Side-chain swaps in a minibinder against GreA

The target was transcription elongation factor GreA.

Target sequence: MEMQKEYPMTQEGFDKLEVELEHLKTVRRPEVVEKIKVARSFGDLSENSEYDAAKDEQGFVEQEITKIEMMLRHAVIIEDDGSKSEVQIGRTVTFAEVPGNEEESYKIVGSAEADPFEGKISNESPIAKALLGKKVGDEVNVPLPNGNEMRVKIVEIS

Starting binder: GPEISKKELIRLLKELYEIVKKPGVLTNEERERVKEILREIKKYPGFSLSPGIMAVAVFEEPPYMQKALDYIEEAIEELEQ

Structure prediction before any mutation:
């Protein structure tokens, strides 16, 4: 990612990142600073594993703050017009493998919001790319990593 | 439908863990076995596995593979308490 990147997301996703950023800045950052102060109070820093760990944690916290600030600065809010006419970021698509009747549902979100374990797949994922822009009733071939395709039928967009 | 025992649930989760842990892409047979396991574990009342397990196992979302393994392992540990 060598060019400035836009981060499409829902308003809900934006709001959650703001809450997370506030927590990092007001809770985690001061917490780590205090850990560093306590570790230094033991005197000899040359063999202080608690100091080293606290400094590593500080680095992780600061890196996360910078990342979230960049995402929020370059966020593109995707608004839902309510039509549910096609698969789109912010909408949930339900599909079933053809032939068959087992349904799967995923909300398609921007990469910053992706969490498959909460049913949210990135708009950049292969399955999302195949489904974006499609409509209920469409049969779509989703490429699989093994070189084969999985045929699905879109059942519902919500 | 018929229920499965807690012991059978744990056995199926351990099998799922080994399939997901395997390096490389899943074969079509392995994909179908994952789907079968996910159907069978639904027969244990009060247990559910994240819908993301299918997404990871079938579509190979690389950043999430370790999370999937951790999630399955935690489920096994909780059941064995």
């Amino acid at each position: 990612m060598e060019m400035q990147k836009e981060y499409p997301m829902t308003q809900e996703g934006f709001d959650k990142l703001e809450v997370e950023l506030e927590h990092l800045k007001t809770v985690r950052r001061p917490e780590v600073v205090e850990k560093i102060k306590v570790a230094r109070s033991f005197g000899d820093l040359s063999e202080n594993s608690e100091y080293d760990a606290a400094k590593d944690e500080q680095g992780f916290v600061e890196q996360e703050i910078t990342k979230i600030e960049m995402m929020l600065r370059h966020a593109v809010i995707i608004e839902d017009d309510g039509s549910k006419s096609e698969v789109q970021i912010g909408r949930t698509v339900t599909f079933a493998e053809v032939p068959g009747n087992e349904e799967e549902s995923y909300k398609i979100v921007g990469s910053a919001e992706a969490d498959p374990f909460e049913g949210k797949i990135s708009n950049e994922s292969p399955i999302a790319k195949a489904l974006l822009g499609k409509k209920v009733g469409d049969e779509v071939n989703v490429p699989l990593p093994n070189g084969n395709e999985m045929r699905v039928k879109i059942v519902e967009i919500s | 439908g018929p229920e499965i025992s807690k012991k059978e649930l744990i056995r199926l989760l351990k099998e799922l863990y080994e399939i997901v842990k395997k390096p490389g892409v899943l074969t079509n047979e392995e994909r179908e076995r994952v789907k079968e396991i996910l159907r069978e574990i639904k027969k244990y009342p009060g247990f559910s596995l994240s819908p993301g397990i299918m997404a990871v196992a079938v579509f190979e979302e690389p950043p999430y593979m370790q999370k999937a393994l951790d999630y399955i392992e935690e489920a096994i540990e909780e059941l064995e308490q």

All structures and binding effects described here were computed, not measured.

The starting binder served as the first template, the design on which swaps were made and against which they were judged. It had no reliable placement on the target, so the contacts of loop residue L26 were unknown. The L26N variant's affinity was estimated to be close to the template's. Its placement was also uncertain, and the swap was not kept.

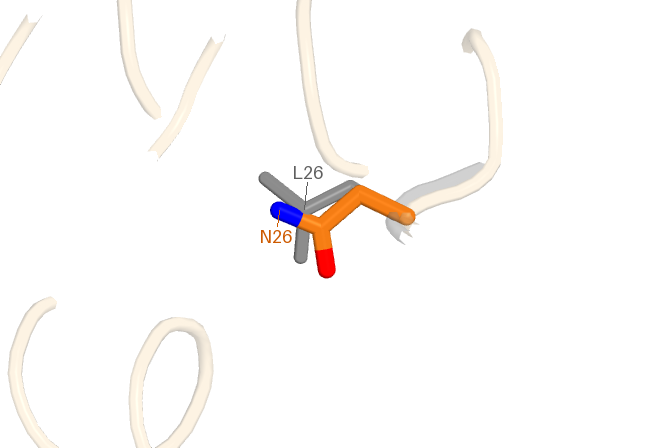
L26N, with the old side chain gray and the new one orange; target residues, blue in close-ups, are too distant to appear here. These views use one predicted model apiece and draw its polar contacts as dashes; the text counts only contacts that most of the models share.

Next came L13I + V25N + G52Q + Y64K, which altered helix 1, two loop positions and helix 4, none with known contacts. The predicted outcome was a loss against the template. With no dependable pose, the cause could not be traced.

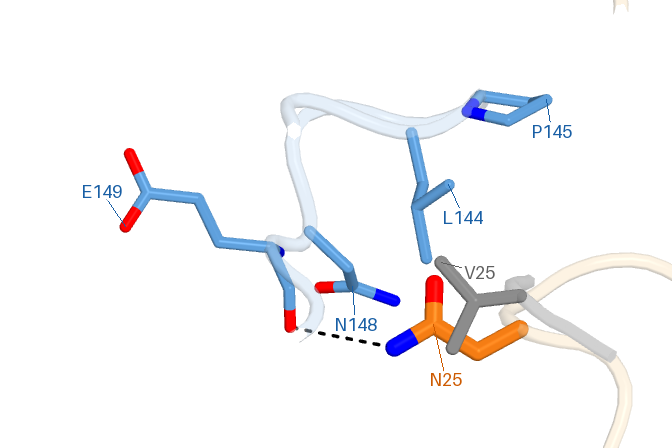
V25N near target L144, P145 and N148, with the old binder overlaid on the new pose.

F59L + E61L + Y64N replaced aromatic rings in helices 3 and 4 and an acid in the loop between them. This variant was expected to associate less readily than the template. Its docking was too uncertain to show why.

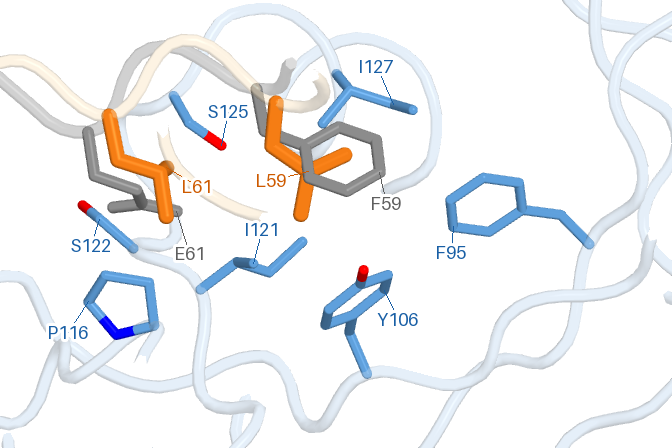
F59L + E61L near target Y106, P116 and I127, with the old binder overlaid on the new pose.

I53T + E60P + E61K + A68T put threonines into helices 3 and 4 and replaced two loop glutamates. The computed verdict was unfavorable. Proline restricts the backbone and threonine suits helices poorly, but no trustworthy contacts supported either explanation.

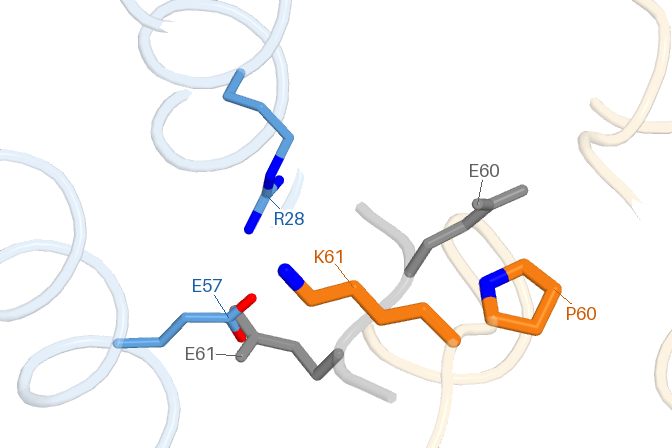
E60P + E61K near target R28 and E57, with the old binder overlaid on the new pose.

R39G + S50E + A68S changed helix 2, a loop and helix 4. In modelled binding, the variant was inferior to the template. Glycine may have loosened helix 2, although the interface remained unresolved.

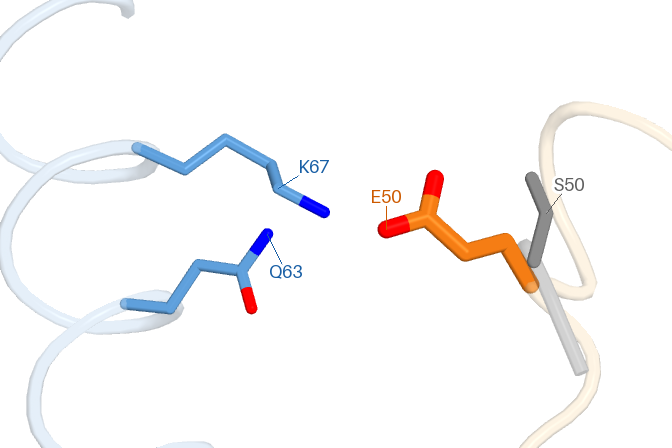
S50E near target Q63 and K67, with the old binder overlaid on the new pose.

V25Y + R39K + S50P + G52A combined three loop swaps with a conservative one in helix 2. Affinity was estimated to be lower than the template's. Again, no settled pose offered a reason.

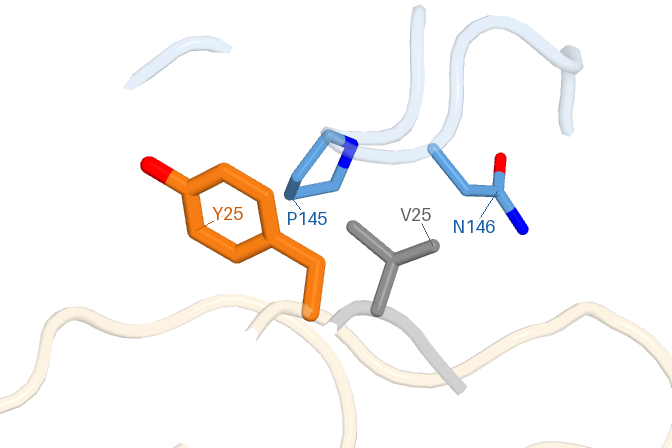
V25Y near target P145 and N146.

V25P + I53T + A55S placed proline in a loop and two hydroxyl groups on helix 3. The predicted result was a loss, so the starting binder remained the template. Making helix 3 more polar may have hurt, but the placement was still ambiguous.

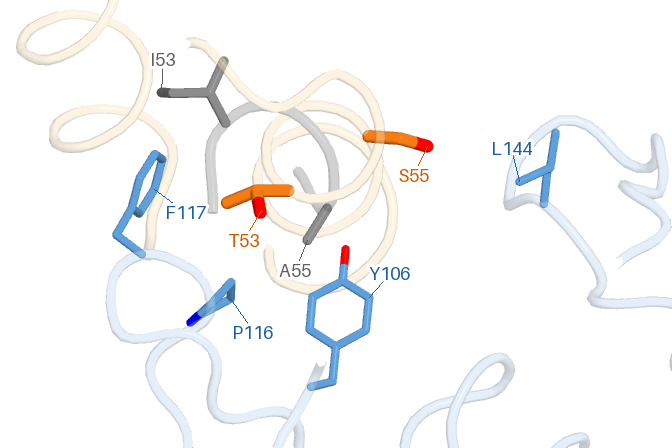
I53T + A55S near target Y106, P116, F117 and L144.

T27S + R31I + Y71K changed a loop, helix 2 and helix 4, where the old contacts were likewise unknown. The variant was predicted to associate more readily and became the template. It also adopted a well-defined pose: binder K71 rested against target F117, binder I31 grazed target L144 and N146, and binder S27 just reached target N146. Isoleucine plausibly suited the nearby leucine better than arginine did, and lysine's long stem can lie along an aromatic ring, but no swap could be credited alone.

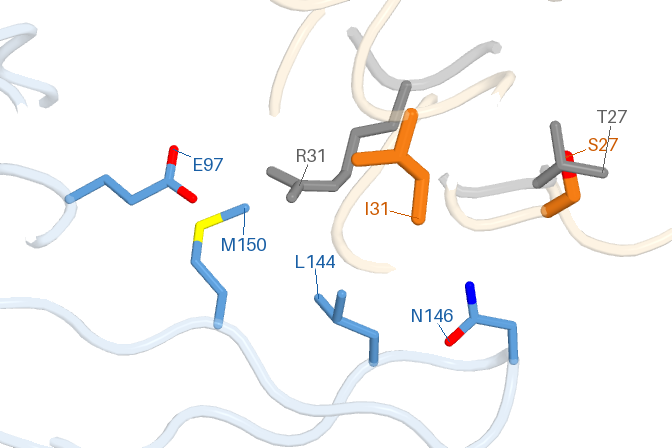
T27S + R31I near target E97, L144, N146 and M150.

V58F enlarged a helix 3 residue that had lightly touched target L144, P145 and M150. The computed verdict against the new template was unfavorable. The phenylalanine packed against target M150 alone, suggesting that a large ring fitted this spot less well than a compact side chain.

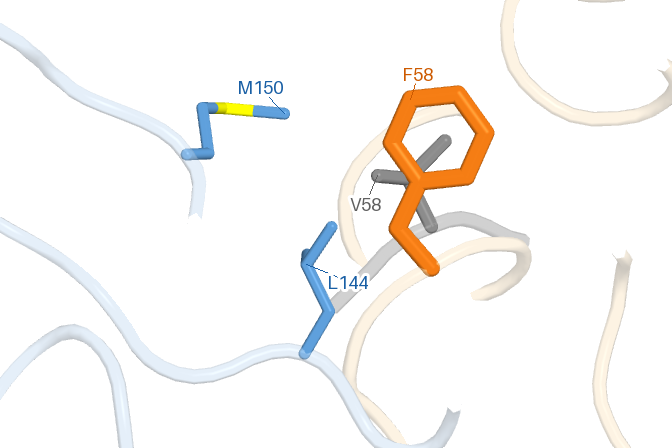
V58F near target L144 and M150.

N28S + K35L + S50D + F59N followed. In binder helix 2, N28 had hydrogen-bonded to target N146 and N148, and K35 had formed a salt bridge with target E97. Binder loop residue S50 had brushed target F117, while F59 in helix 3 had nestled against target I127, V142, L144 and M150. Modelled binding was far inferior to the template's, and the defined pose vanished. Putting asparagine against a hydrophobic patch was one likely cost, though lost polar contacts could also have mattered.

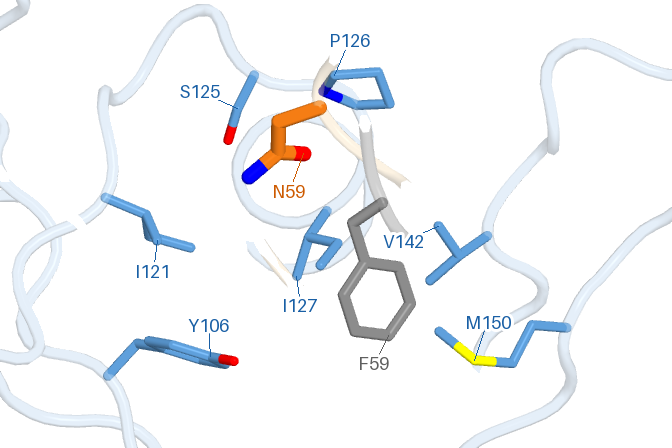
F59N near target P126, I127, V142 and M150.

E60Q neutralized a loop glutamate that had leaned on target P145. Affinity was estimated to be far higher, and this variant became the template. The glutamine only skimmed target P145, but binder P51 gained packing against target F117, as did binder F59 against target P126. Binder Y64 lost a hydrogen bond to the backbone of target A114. Because glutamine is nearly the same size as glutamate, the likely cause was charge: removing an acid may have eased the approach to an acid-rich target.

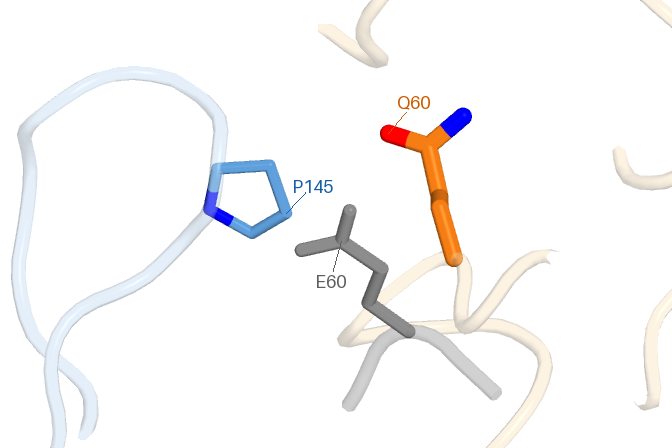
E60Q beside target P145.

N28S + I31Q + K42L + P51Y altered helix 2 and a loop. The old residues had provided, respectively, hydrogen bonds to target N146 and N148, packing against target L144, a salt bridge with target E102, and packing against target F117. The predicted outcome was a large loss against the template. No reliable pose survived, perhaps because several kinds of contact were disturbed together.

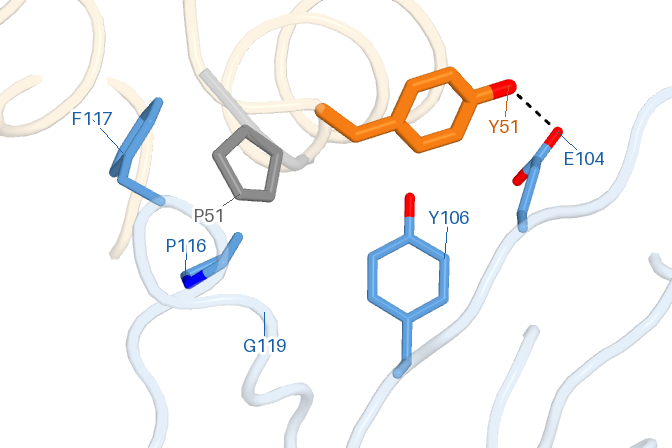
P51Y near target Y106, P116 and F117.

N28Q + V58W + K67W lengthened the amide facing target N146 and N148, enlarged the valine near target M150, and replaced a helix 4 lysine that had paired with target D115 and lain against target F117. The variant was expected to associate far less readily than the template. Binder Q28 kept the hydrogen bonds, W58 met target M150, and W67 met target P116 and F117. New backbone hydrogen bonds reached target P116 and Y106, but the salt bridge disappeared, and binder P51, V56 and Y64 lost their packing against target F117. The bulky tryptophans may have displaced their neighbors.

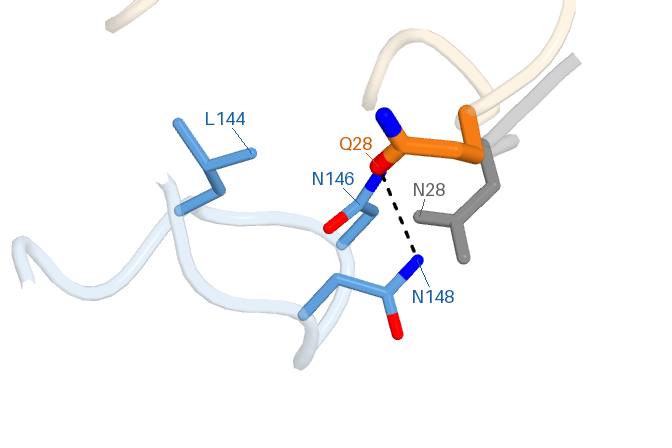
N28Q near target L144, N146 and N148.

E61G removed a loop side chain that had rested on target P126. The computed verdict was strongly unfavorable. The glycine made only faint contact with target P145. Binder S50 gained a hydrogen bond to the backbone of target F117, but binder P51 and F59 lost their packing against target F117 and P126, respectively, and binder K67 lost its salt bridge with target D115. Removing an acid was thus not enough in itself; this side chain probably helped hold the loop in position.

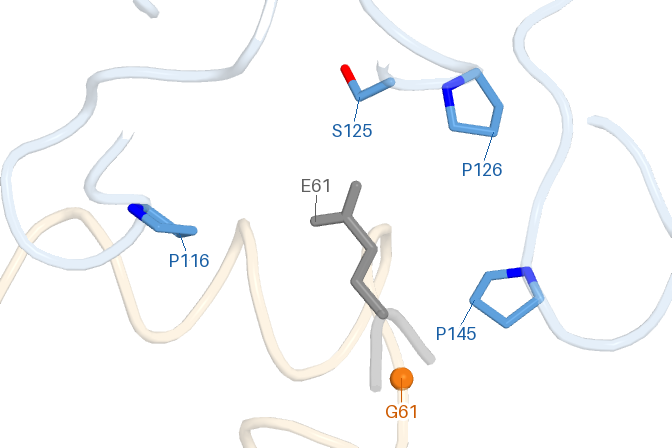
E61G near target S125, P126 and P145.

N28Y + K35R + K42R + M54V replaced the asparagine bonded to target N146 and N148, the lysines paired with target E97 and E102, and a helix 3 methionine lying against target E104. In modelled binding, the variant was far inferior to the template, and its placement became uncertain. Since the arginines preserved charge, the bulky tyrosine or the branched valine seemed the likelier cause, though neither was tested alone.

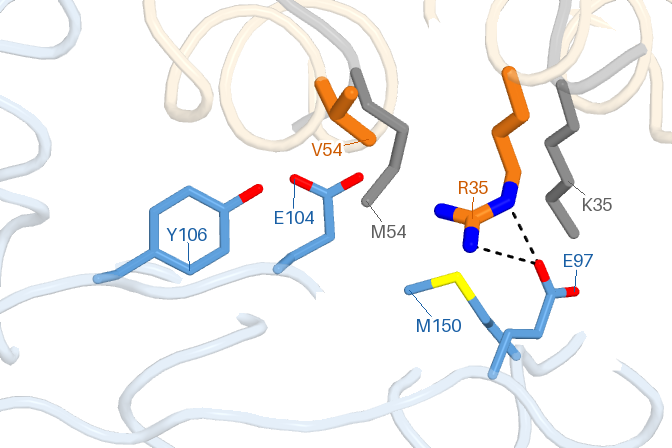
K35R + M54V near target E97, E104 and Y106.

V25S + M54R + A55L + Q60R changed two loops and helix 3. Binder V25 had packed against target P145 and N146, and binder M54 against target E104. Binder A55 had scarcely reached target Y106 and I127, and binder Q60 had skimmed target P145. Affinity was estimated to be higher than the template's, and all four swaps were kept. Binder R54 formed salt bridges with target E97 and E104, and binder L55 packed against target Y106. On the binder's loops, S25 retained the valine's contacts and R60 had no steady partner, while binder F59 lost its packing against target I127. Charge pairing and fuller packing plausibly explained the gain, but the swaps were not separated.

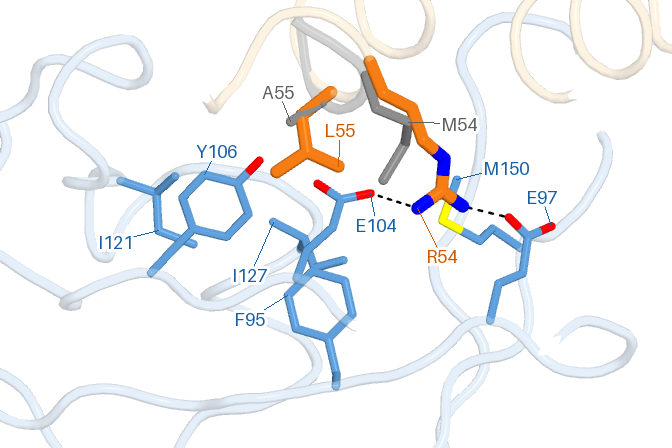
M54R + A55L near target E97, E104, Y106 and I127.

This last variant was the best overall, with predicted binding far better than the start. Relative to the starting binder, it carried V25S + T27S + R31I + M54R + A55L + E60R + Y71K.

Final binder: GPEISKKELIRLLKELYEIVKKPGSLSNEEIERVKEILREIKKYPGFSLSPGIRLVAVFREPPYMQKALDKIEEAIEELEQ

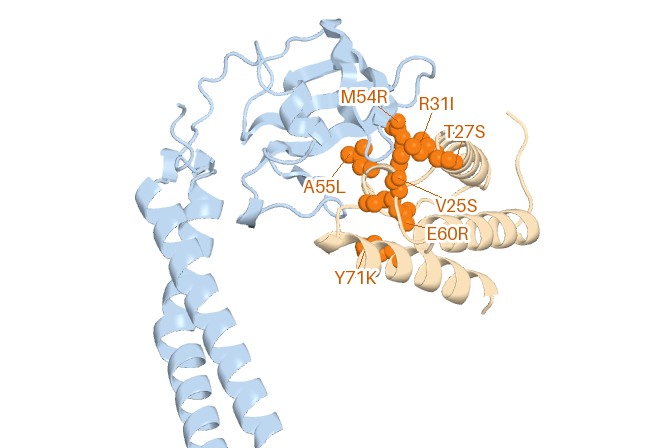
The whole final complex, with the target pale blue, the binder pale orange and side chains that differ from the start as orange spheres.

The predictions favored a binder that surrounded target F117, using S50, P51, I53, V56, Y64, K67, A68 and K71. They also favored hydrophobic side chains on binder helix 3, with F59 against target P126, V142, L144 and M150, and L55 against target Y106. An amide at binder position 28 suited target N146 and N148. Positive side chains matched the target's acids: binder K35, K42, R54 and K67 between them engaged target E97, E102, E104 and D115.

The clearest things to avoid, each shown by a single swap, were an acid at binder position 60, a bulky ring at 58 and glycine at 61. The other preferences rested on modelled contacts and grouped swaps, and were correspondingly less certain.